# Interface changes in an antibody Fv designed against a DUF5655 protein

The target is a DUF5655 domain-containing protein from Nostocales.

Target sequence: MAFTLTNSGWYEQELIEEFTTIVNQSFPEVGRLLKYCSVQLVQSFREQSHVHFVPYIVIYCPNHVFLSVRAQISVFRQVVKYIGLAEVICLNASRLLQDPKSRLKQDNPQLWLELQWIIAESANIQ

Starting Fv, with VH and VL each numbered sequentially: VH: QVQLQESGAGLVKPSETLSLTCGVAGGSISGYWWSWIRQPPGKGLEWIGEIDSKGTTDYNPSLKSRVTISVDTSKSQFSLKLSSVTAADTAVYYCAREDDDIILDQGFDYWGQGTLVTVSS VL: DIQMTQSPSILSASVGDRVTITCRASQSISFELAWYQQKPGKAPTLVIYDADRLQSGVPSRFSGTESGTEFTLTISSLQPDDFATYYCQQYYELPYTFGQGTKLEIK

Predicted complex (target, then binder):
């Protein structure tokens, strides 16, 4: 069976690509930092008394670039506002993988593998 | 919405065990960490420990030898026992909730009203 | 343990003033800092989380900033309801720790 993307899957990937394209084109120094990172779209529940999905951009960063990427948060917030998203969050991927309270491997094994990958790629570059 | 309420004896004799219960209403106990936090009168806040719905606990090392936190998911309650109390344990005791979502961690978003426990002869 | 040091301990201000409260962490805490407001006889309430994100229902005159290990809570135009004690708290690593508090009083 061929893998078929849903309409929501299409919009999610398109939003990630739009975000990264704008950052790379309008803020190229910031875009170079993102090459170490994994940029994802995450759904969230935000409204009181109503079920509602509020998508965020999440930028997963290896430890060695985390502070540099977080320092650009105002750039990322400007870009997400421009494309109609509410929030952007920077997370330290190295720390997430080592957090003993984390259920990441069980709850989201694809993300867990992606974070392992970006950390391995980062070590090879250095 | 989610409401937390502490209950238990307000007066405890020195060397005895302080015992409190937090009732959780209007929400699930799963998916969260549940904490006990205390505040001596006129002073700041001290985190005591936490528990999740599976019974996993973390304790402040300064209190670990005297603290037991437990959960009863069927009653939507969690509890604190603090043994061998002294006057230094006199404080307002709060229960509080923390989301266990590592992406949207929000600190302690809901607190109980607090209950004063006095340690006195 | 991560020590959280607030300044000032007491701040006197008038309605309409812009006020800033500072919290310094003894090490990097990766933006995992909350600000709480506590009125006499009441439980603390969450104002800011993740250093600069406003909790739902909190007025927009409240804001948070971060620079290295130094965190600030700012109230842009002080209202009568804002006179309270404010605590910062790190949730980066166990044990979770609070600042000693800043009492905001009427001048």
């Amino acid at each position: 069976m061929a893998f078929t993307l849903t309409n929501s899957g299409w919009y999610e990937q398109e939003l990630i690509e739009e975000f990264t394209t704008i950052v790379n084109q309008s803020f190229p120094e910031v875009g170079r930092l993102l090459k170490y990172c994994s940029v994802q779209l995450v759904q969230s529940f935000r409204e009181q008394s109503h079920v509602h999905f509020v998508p965020y951009i999440v930028i997963y960063c290896p430890n060695h670039v985390f502070l540099s990427v977080r320092a650009q948060i105002s750039v990322f917030r400007q870009v997400v506002k421009y494309i109609g998203l509410a929030e952007v969050i920077c997370l330290n991927a190295s720390r997430l993988l080592q957090d003993p309270k984390s259920r990441l491997k069980q709850d989201n094994p694809q993300l867990w593998l992606e974070l392992q990958w970006i950390i391995a790629e980062s070590a090879n570059i250095q | 919405q989610v409401q937390l309420q502490e209950s238990g004896a307000g007066l405890v004799k020195p060397s005895e065990t302080l015992s409190l219960t937090c009732g959780v209403a209007g929400g699930s106990i799963s998916g969260y960490w549940w904490s006990w936090i205390r505040q001596p009168p006129g002073k700041g806040l001290e985190w005591i420990g936490e528990i999740d719905s599976k019974g996993t606990t973390d304790y402040n090392p300064s209190l670990k030898s005297r603290v037991t936190i437990s959960v009863d998911t069927s009653k939507s309650q969690f509890s604190l026992k603090l043994s061998s109390v002294t006057a230094a344990d006199t404080a307002v005791y709060y229960c509080a909730r923390e989301d266990d979502d590592i992406i949207l961690d929000q600190g302690f978003d809901y607190w109980g009203q607090g209950t004063l426990v006095t340690v006195s002869s | 343990d991560i020590q959280m040091t607030q300044s000032p301990s007491i701040l006197s201000a008038s309605v309409g003033d812009r006020v800033t409260i500072t919290c310094r962490a003894s090490q990097s805490i990766s933006f995992e800092l909350a600000w709480y407001q506590q009125k006499p006889g009441k439980a603390p309430t969450l104002v800011i989380y993740d250093a600069d994100r406003l909790q739902s229902g909190v007025p927009s005159r409240f804001s948070g900033t971060e620079s290295g290990t130094e965190f600030t809570l700012t109230i842009s135009s002080l209202q009568p309801d804002d006179f309270a004690t404010y605590y910062c708290q790190q949730y980066y690593e166990l044990p979770y720790t609070f600042g000693q508090g800043t009492k905001l009083e009427i001048k």

All structures and binding outcomes here are computed predictions, not measurements.

## The VL loops and CDR-H3

Trial 1 makes the change VL S30D, which is predicted to bind better and becomes the working design. In CDR-L1, Ser30 only grazes the target's helical Phe66, whereas Asp30 rests against it. VL Phe31 also reaches target Leu67, and VL Tyr92 adds a hydrogen bond to target Arg95, suggesting that the neighbouring residues settle more closely.

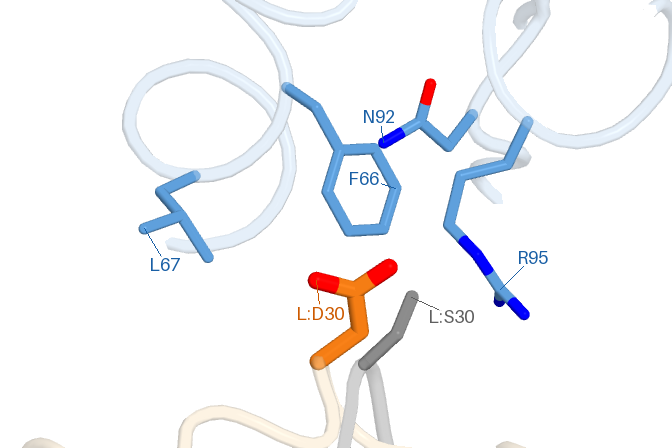
VL S30D beside target Phe66, Leu67 and Arg95, with the old side chain gray, the new one orange and target residues blue. Dashes in these pictures mark polar contacts in a single prediction; the discussion ignores those that don't recur across predictions.

Trial 2 combines VL F31Y with VL R53G, and predicted affinity decreases. Tyr31 keeps target Phe66 and Arg70 but loses Leu67. In CDR-L2, Gly53 gives up arginine's salt bridge to target Glu87 and its hydrogen bond to the Val88 backbone. These losses may outweigh relief from the like charge of target Arg77, though either change could be responsible.

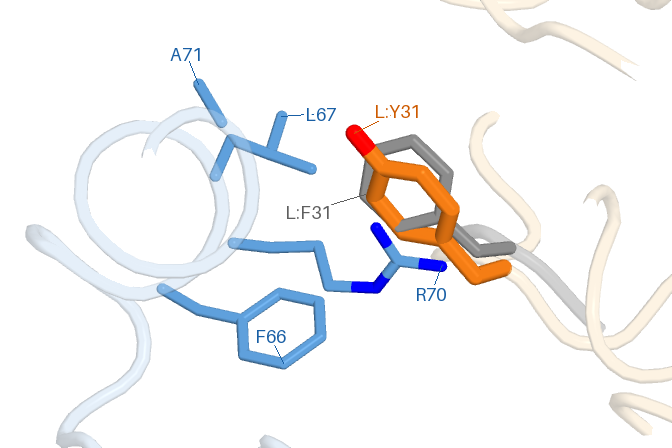
VL F31Y with target Phe66, Leu67 and Arg70.

With VH D100Y and VH I102Y, trial 3 is predicted to bind better, and both CDR-H3 changes are carried forward. Asp100 has no stable partner, while Tyr100 hydrogen-bonds to target Asp99 and lies against Lys101. Tyr102 extends isoleucine's contact with target Leu96 to Leu104, Asn108 and Leu111, and its backbone bonds to target Tyr60. VH Glu98 also gains a salt bridge to target Lys101. The rings plausibly bury more surface, but their contributions cannot be separated.

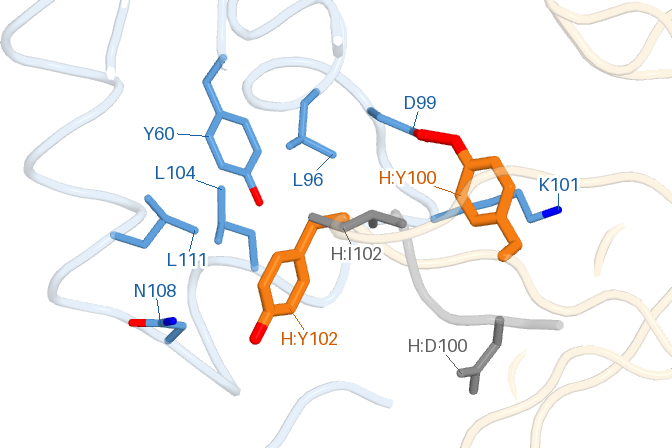
VH D100Y and I102Y among target Tyr60, Leu96, Asp99, Lys101, Leu104 and Leu111.

Trial 4, VL F31Q, leaves predicted affinity about the same, so the working design keeps Phe31. Glutamine still meets target Phe66 and Arg70, exchanging the Leu67 contact for a hydrogen bond to the Cys90 backbone. Together with a new salt bridge from VL Glu66 to target Arg70, this may offset the missing ring.

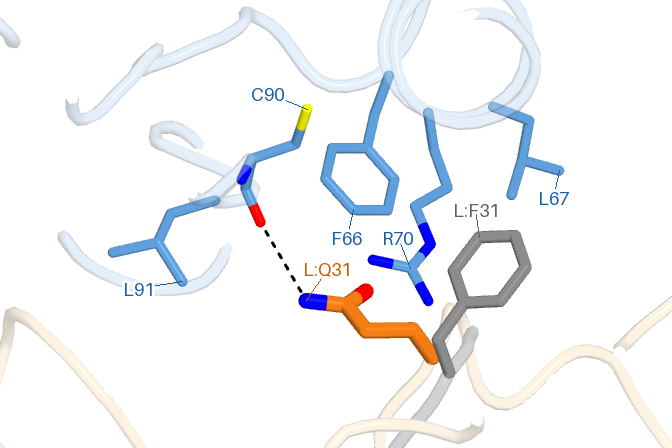
VL F31Q near target Phe66, Leu67, Arg70 and Cys90.

Trial 5 pairs VH Y102F with VL D52N and is predicted to bind far worse. Phe102 loses target Leu96 and the backbone bond to Tyr60, and the Fv shifts position. In CDR-L2, neutral Asn52 replaces salt bridges to target Arg70 and Arg77 with a hydrogen bond to Arg77. Removing an acid from this basic helix is a plausible cost, although neither change is tested alone.

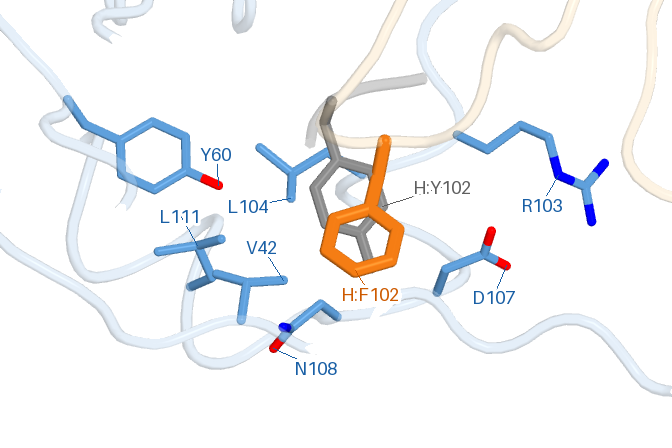
VH Y102F with target Tyr60, Leu104, Asn108 and Leu111.

Predicted affinity decreases in trial 6, VL D50W. Asp50 in CDR-L2 holds target Arg70 through a salt bridge and a backbone hydrogen bond; tryptophan instead leans on target Leu91. Hydrogen bonds from VH Tyr102 to target Tyr60 and from VL Tyr92 to target Arg95 also disappear. Hydrophobic contact seems a poor substitute for the charge pair.

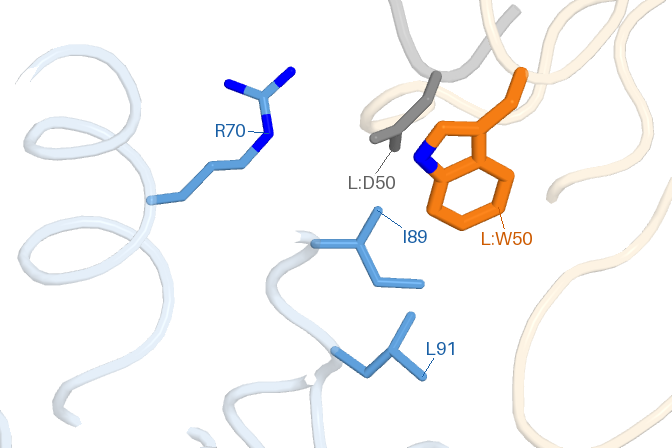
VL D50W beside target Arg70, Ile89 and Leu91.

Trial 7 introduces VH D99N and VL Y92T, and the variant is predicted to bind worse. VH Asn99 gains a hydrogen bond to target Arg46, where aspartate has no lasting contact. In CDR-L3, Thr92 still touches target Arg95 but lacks tyrosine's hydrogen bonds to it, and VH Tyr102 loses its bond to target Tyr60. The pair appears to cost more than it adds.

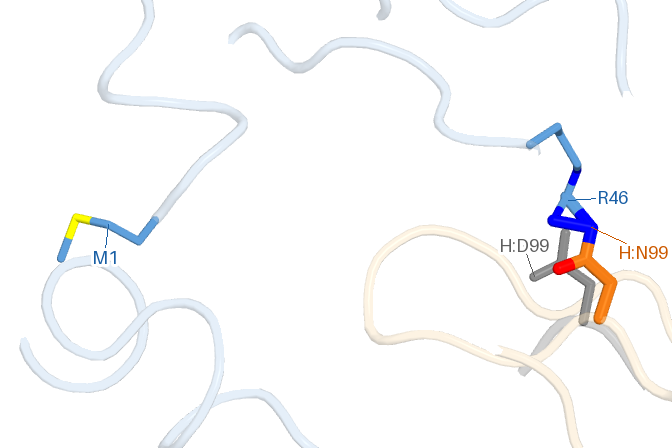
VH D99N with target Met1 and Arg46.

In trial 8, VL F31L lowers predicted affinity. Leucine retains target Arg70 but leaves Phe66 and Leu67. The binder moves, and VL Asp50 loses its bonds to target Arg70. Since glutamine is tolerated here, the position may depend more on reaching target Phe66 than on hydrophobicity.

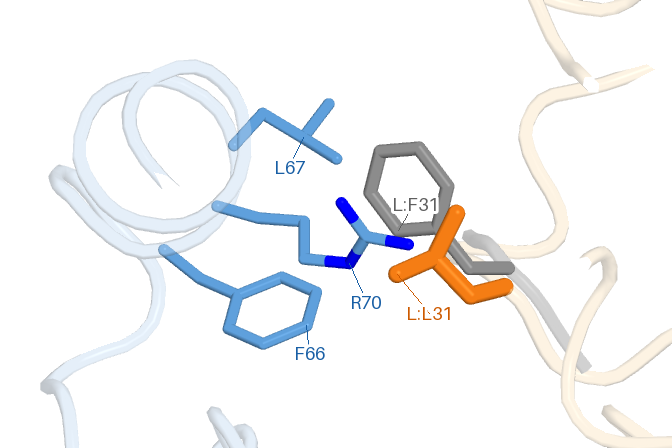
VL F31L against target Phe66, Leu67 and Arg70.

## CDR-H2 and the target's arginines

Trial 9 makes VH S53D and VL E32D; predicted affinity increases, and both enter the working design. In CDR-H2, Asp53 forms a salt bridge with target Arg103, where serine has no steady partner. In CDR-L1, Glu32 by now only brushes target Arg95, and the shorter Asp32 restores the salt bridge seen at the start. Either acid, or both, may account for the gain.

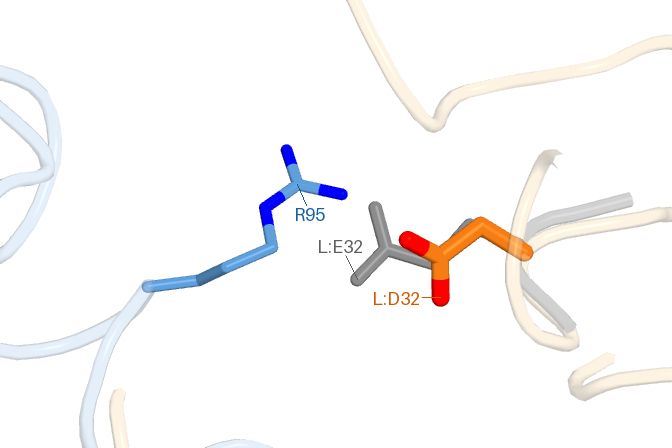
VL E32D beside target Arg95.

Trial 10, VH K54R, is predicted to bind about as well and is not retained. Arginine adds contact with target Arg103 but, like lysine, places a positive charge beside it, so any repulsion probably persists.

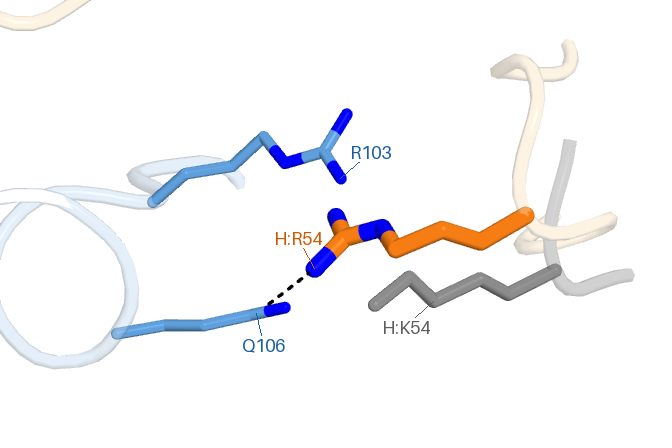
VH K54R near target Arg103 and Gln106.

Trial 11, VL D50Y, is predicted to bind worse. Tyrosine contacts target Leu91 and hydrogen-bonds to the Cys90 backbone, but forfeits aspartate's bonds to Arg70. VL Tyr92 again loses a hydrogen bond to target Arg95. Taken with the tryptophan result, this suggests that a small acid suits the site better than a bulky ring.

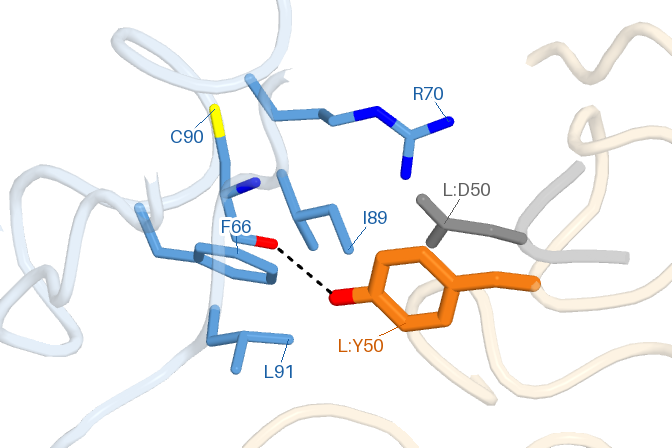
VL D50Y with target Arg70, Cys90 and Leu91.

Trial 12 joins VH K54W to VH Y100N, and predicted affinity falls. Trp54 removes the like charge and lies against target Arg103 and Gln106. Asn100 bonds to target Asp107 but gives up tyrosine's contacts with Asp99 and Lys101. Nearby, VH Tyr102 loses target Asn108 and Leu111, and VH Asp101 approaches the similarly charged target Asp99. A rearranged CDR-H3 may outweigh any benefit in CDR-H2.

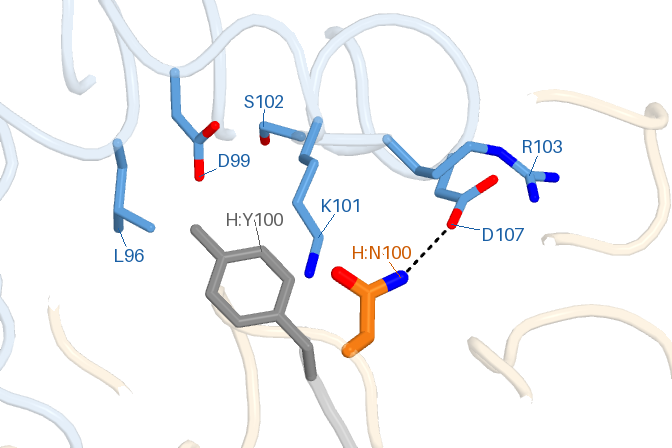
VH Y100N among target Asp99, Lys101 and Asp107.

## The CDR-H3 tip and VL contacts

In trial 13, VH I103P with VL D30L is predicted to bind worse. Pro103 touches target Val42 and Tyr56 but loses Arg46 and isoleucine's backbone hydrogen bond to Tyr56, perhaps because proline has no amide hydrogen. Adjacent VH Tyr102 loses target Tyr60 and Leu96. VL Leu30 only skims target Phe66 and its surroundings, where aspartate sits firmly, so both sites may contribute.

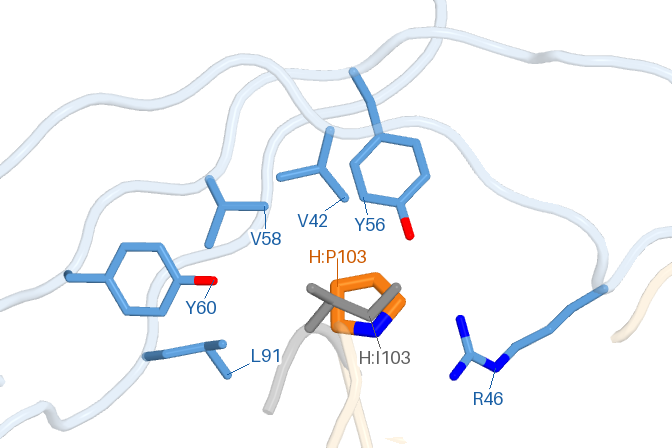
VH I103P with target Val42, Arg46, Tyr56 and Tyr60.

Trial 14 combines VH Y102K and VL Q55S with little effect on predicted affinity, and the working design stands. Lys102 trades tyrosine's contacts for a glancing one with target Arg46, while Ser55 in CDR-L2 loses glutamine's hold on target His50. The Fv repositions, and VH Glu98 and VL Tyr96 release target Lys101. The contacts do not explain why these losses are tolerated.

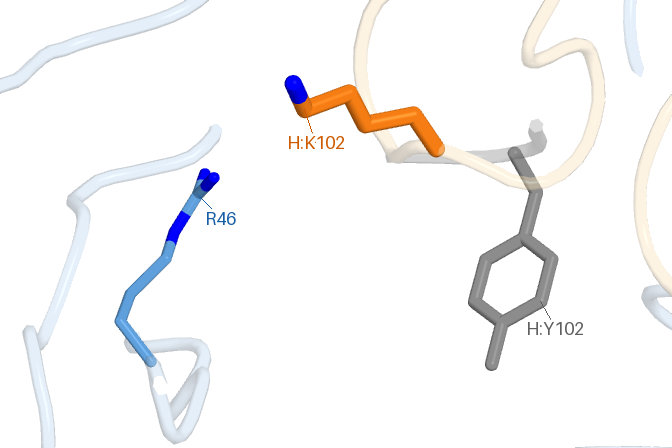
VH Y102K near target Arg46, with the old binder laid onto the new pose.

With VH Y102T and VL A51Q in trial 15, predicted affinity decreases. Thr102 meets target Arg103 and Leu104 but loses Tyr60, Leu96, Asn108 and Leu111. In CDR-L2, Gln51 adds a hydrogen bond to target Arg70 that alanine cannot make. Reduced packing may matter, but the changes are paired, and trial 14 tolerates a similar loss.

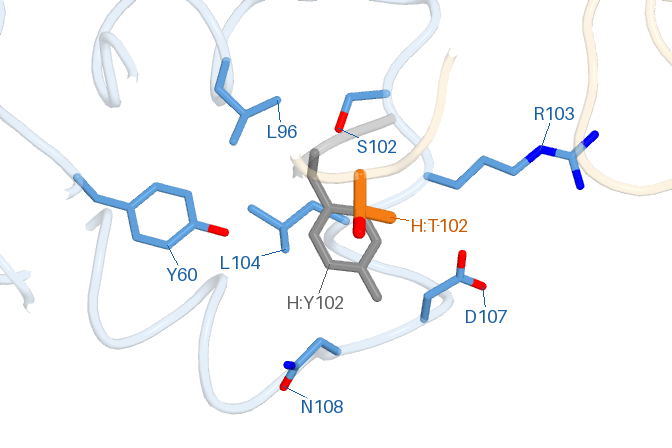
VH Y102T among target Tyr60, Leu96, Arg103, Leu104 and Asn108.

## The whole interface

The best design is that of trial 9, carrying VH S53D, D100Y and I102Y with VL S30D and E32D. It is predicted to bind far better than the start, and its interface is modelled with confidence.

Final sequence: VH: QVQLQESGAGLVKPSETLSLTCGVAGGSISGYWWSWIRQPPGKGLEWIGEIDDKGTTDYNPSLKSRVTISVDTSKSQFSLKLSSVTAADTAVYYCAREDYDYILDQGFDYWGQGTLVTVSS VL: DIQMTQSPSILSASVGDRVTITCRASQSIDFDLAWYQQKPGKAPTLVIYDADRLQSGVPSRFSGTESGTEFTLTISSLQPDDFATYYCQQYYELPYTFGQGTKLEIK

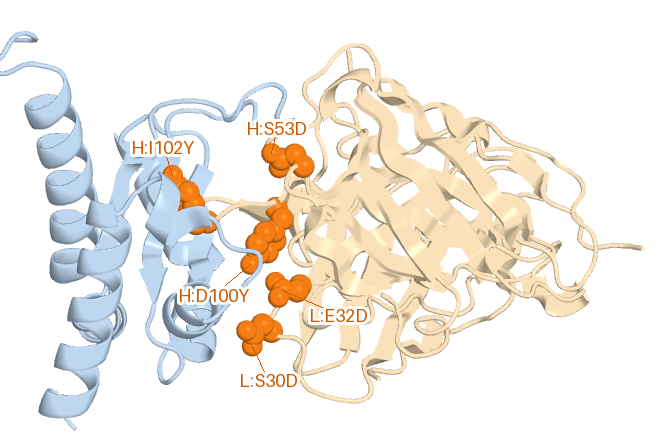
The final complex, with the target pale blue, the binder pale orange and side chains that differ from the start as orange spheres.

The predictions favor acids facing the target's basic residues: VL Asp50 and Asp52 at the Arg70 and Arg77 helix, VL Asp32 at Arg95, VH Asp52 and Asp53 at Arg103, and VH Glu50 and Glu98 at Lys101. Among these, only VL Asp50 is tested in isolation. Beside target Phe66, they favor aspartate at VL 30 and phenylalanine or glutamine at VL 31.

In CDR-H3, the favored pair is Tyr100, against target Asp99 and Lys101, and Tyr102, on the target's leucine patch, although a repositioned variant with Lys102 fares similarly. Paired changes also support, less directly, keeping VH Ile103 on the target's strands, VL Arg53 at target Glu87 and VL Tyr92 at target Arg95.

The predictions disfavor large rings at VL 50, leucine at VL 31, and most combinations that remove established salt bridges or hydrogen bonds, above all VH Y102F with VL D52N.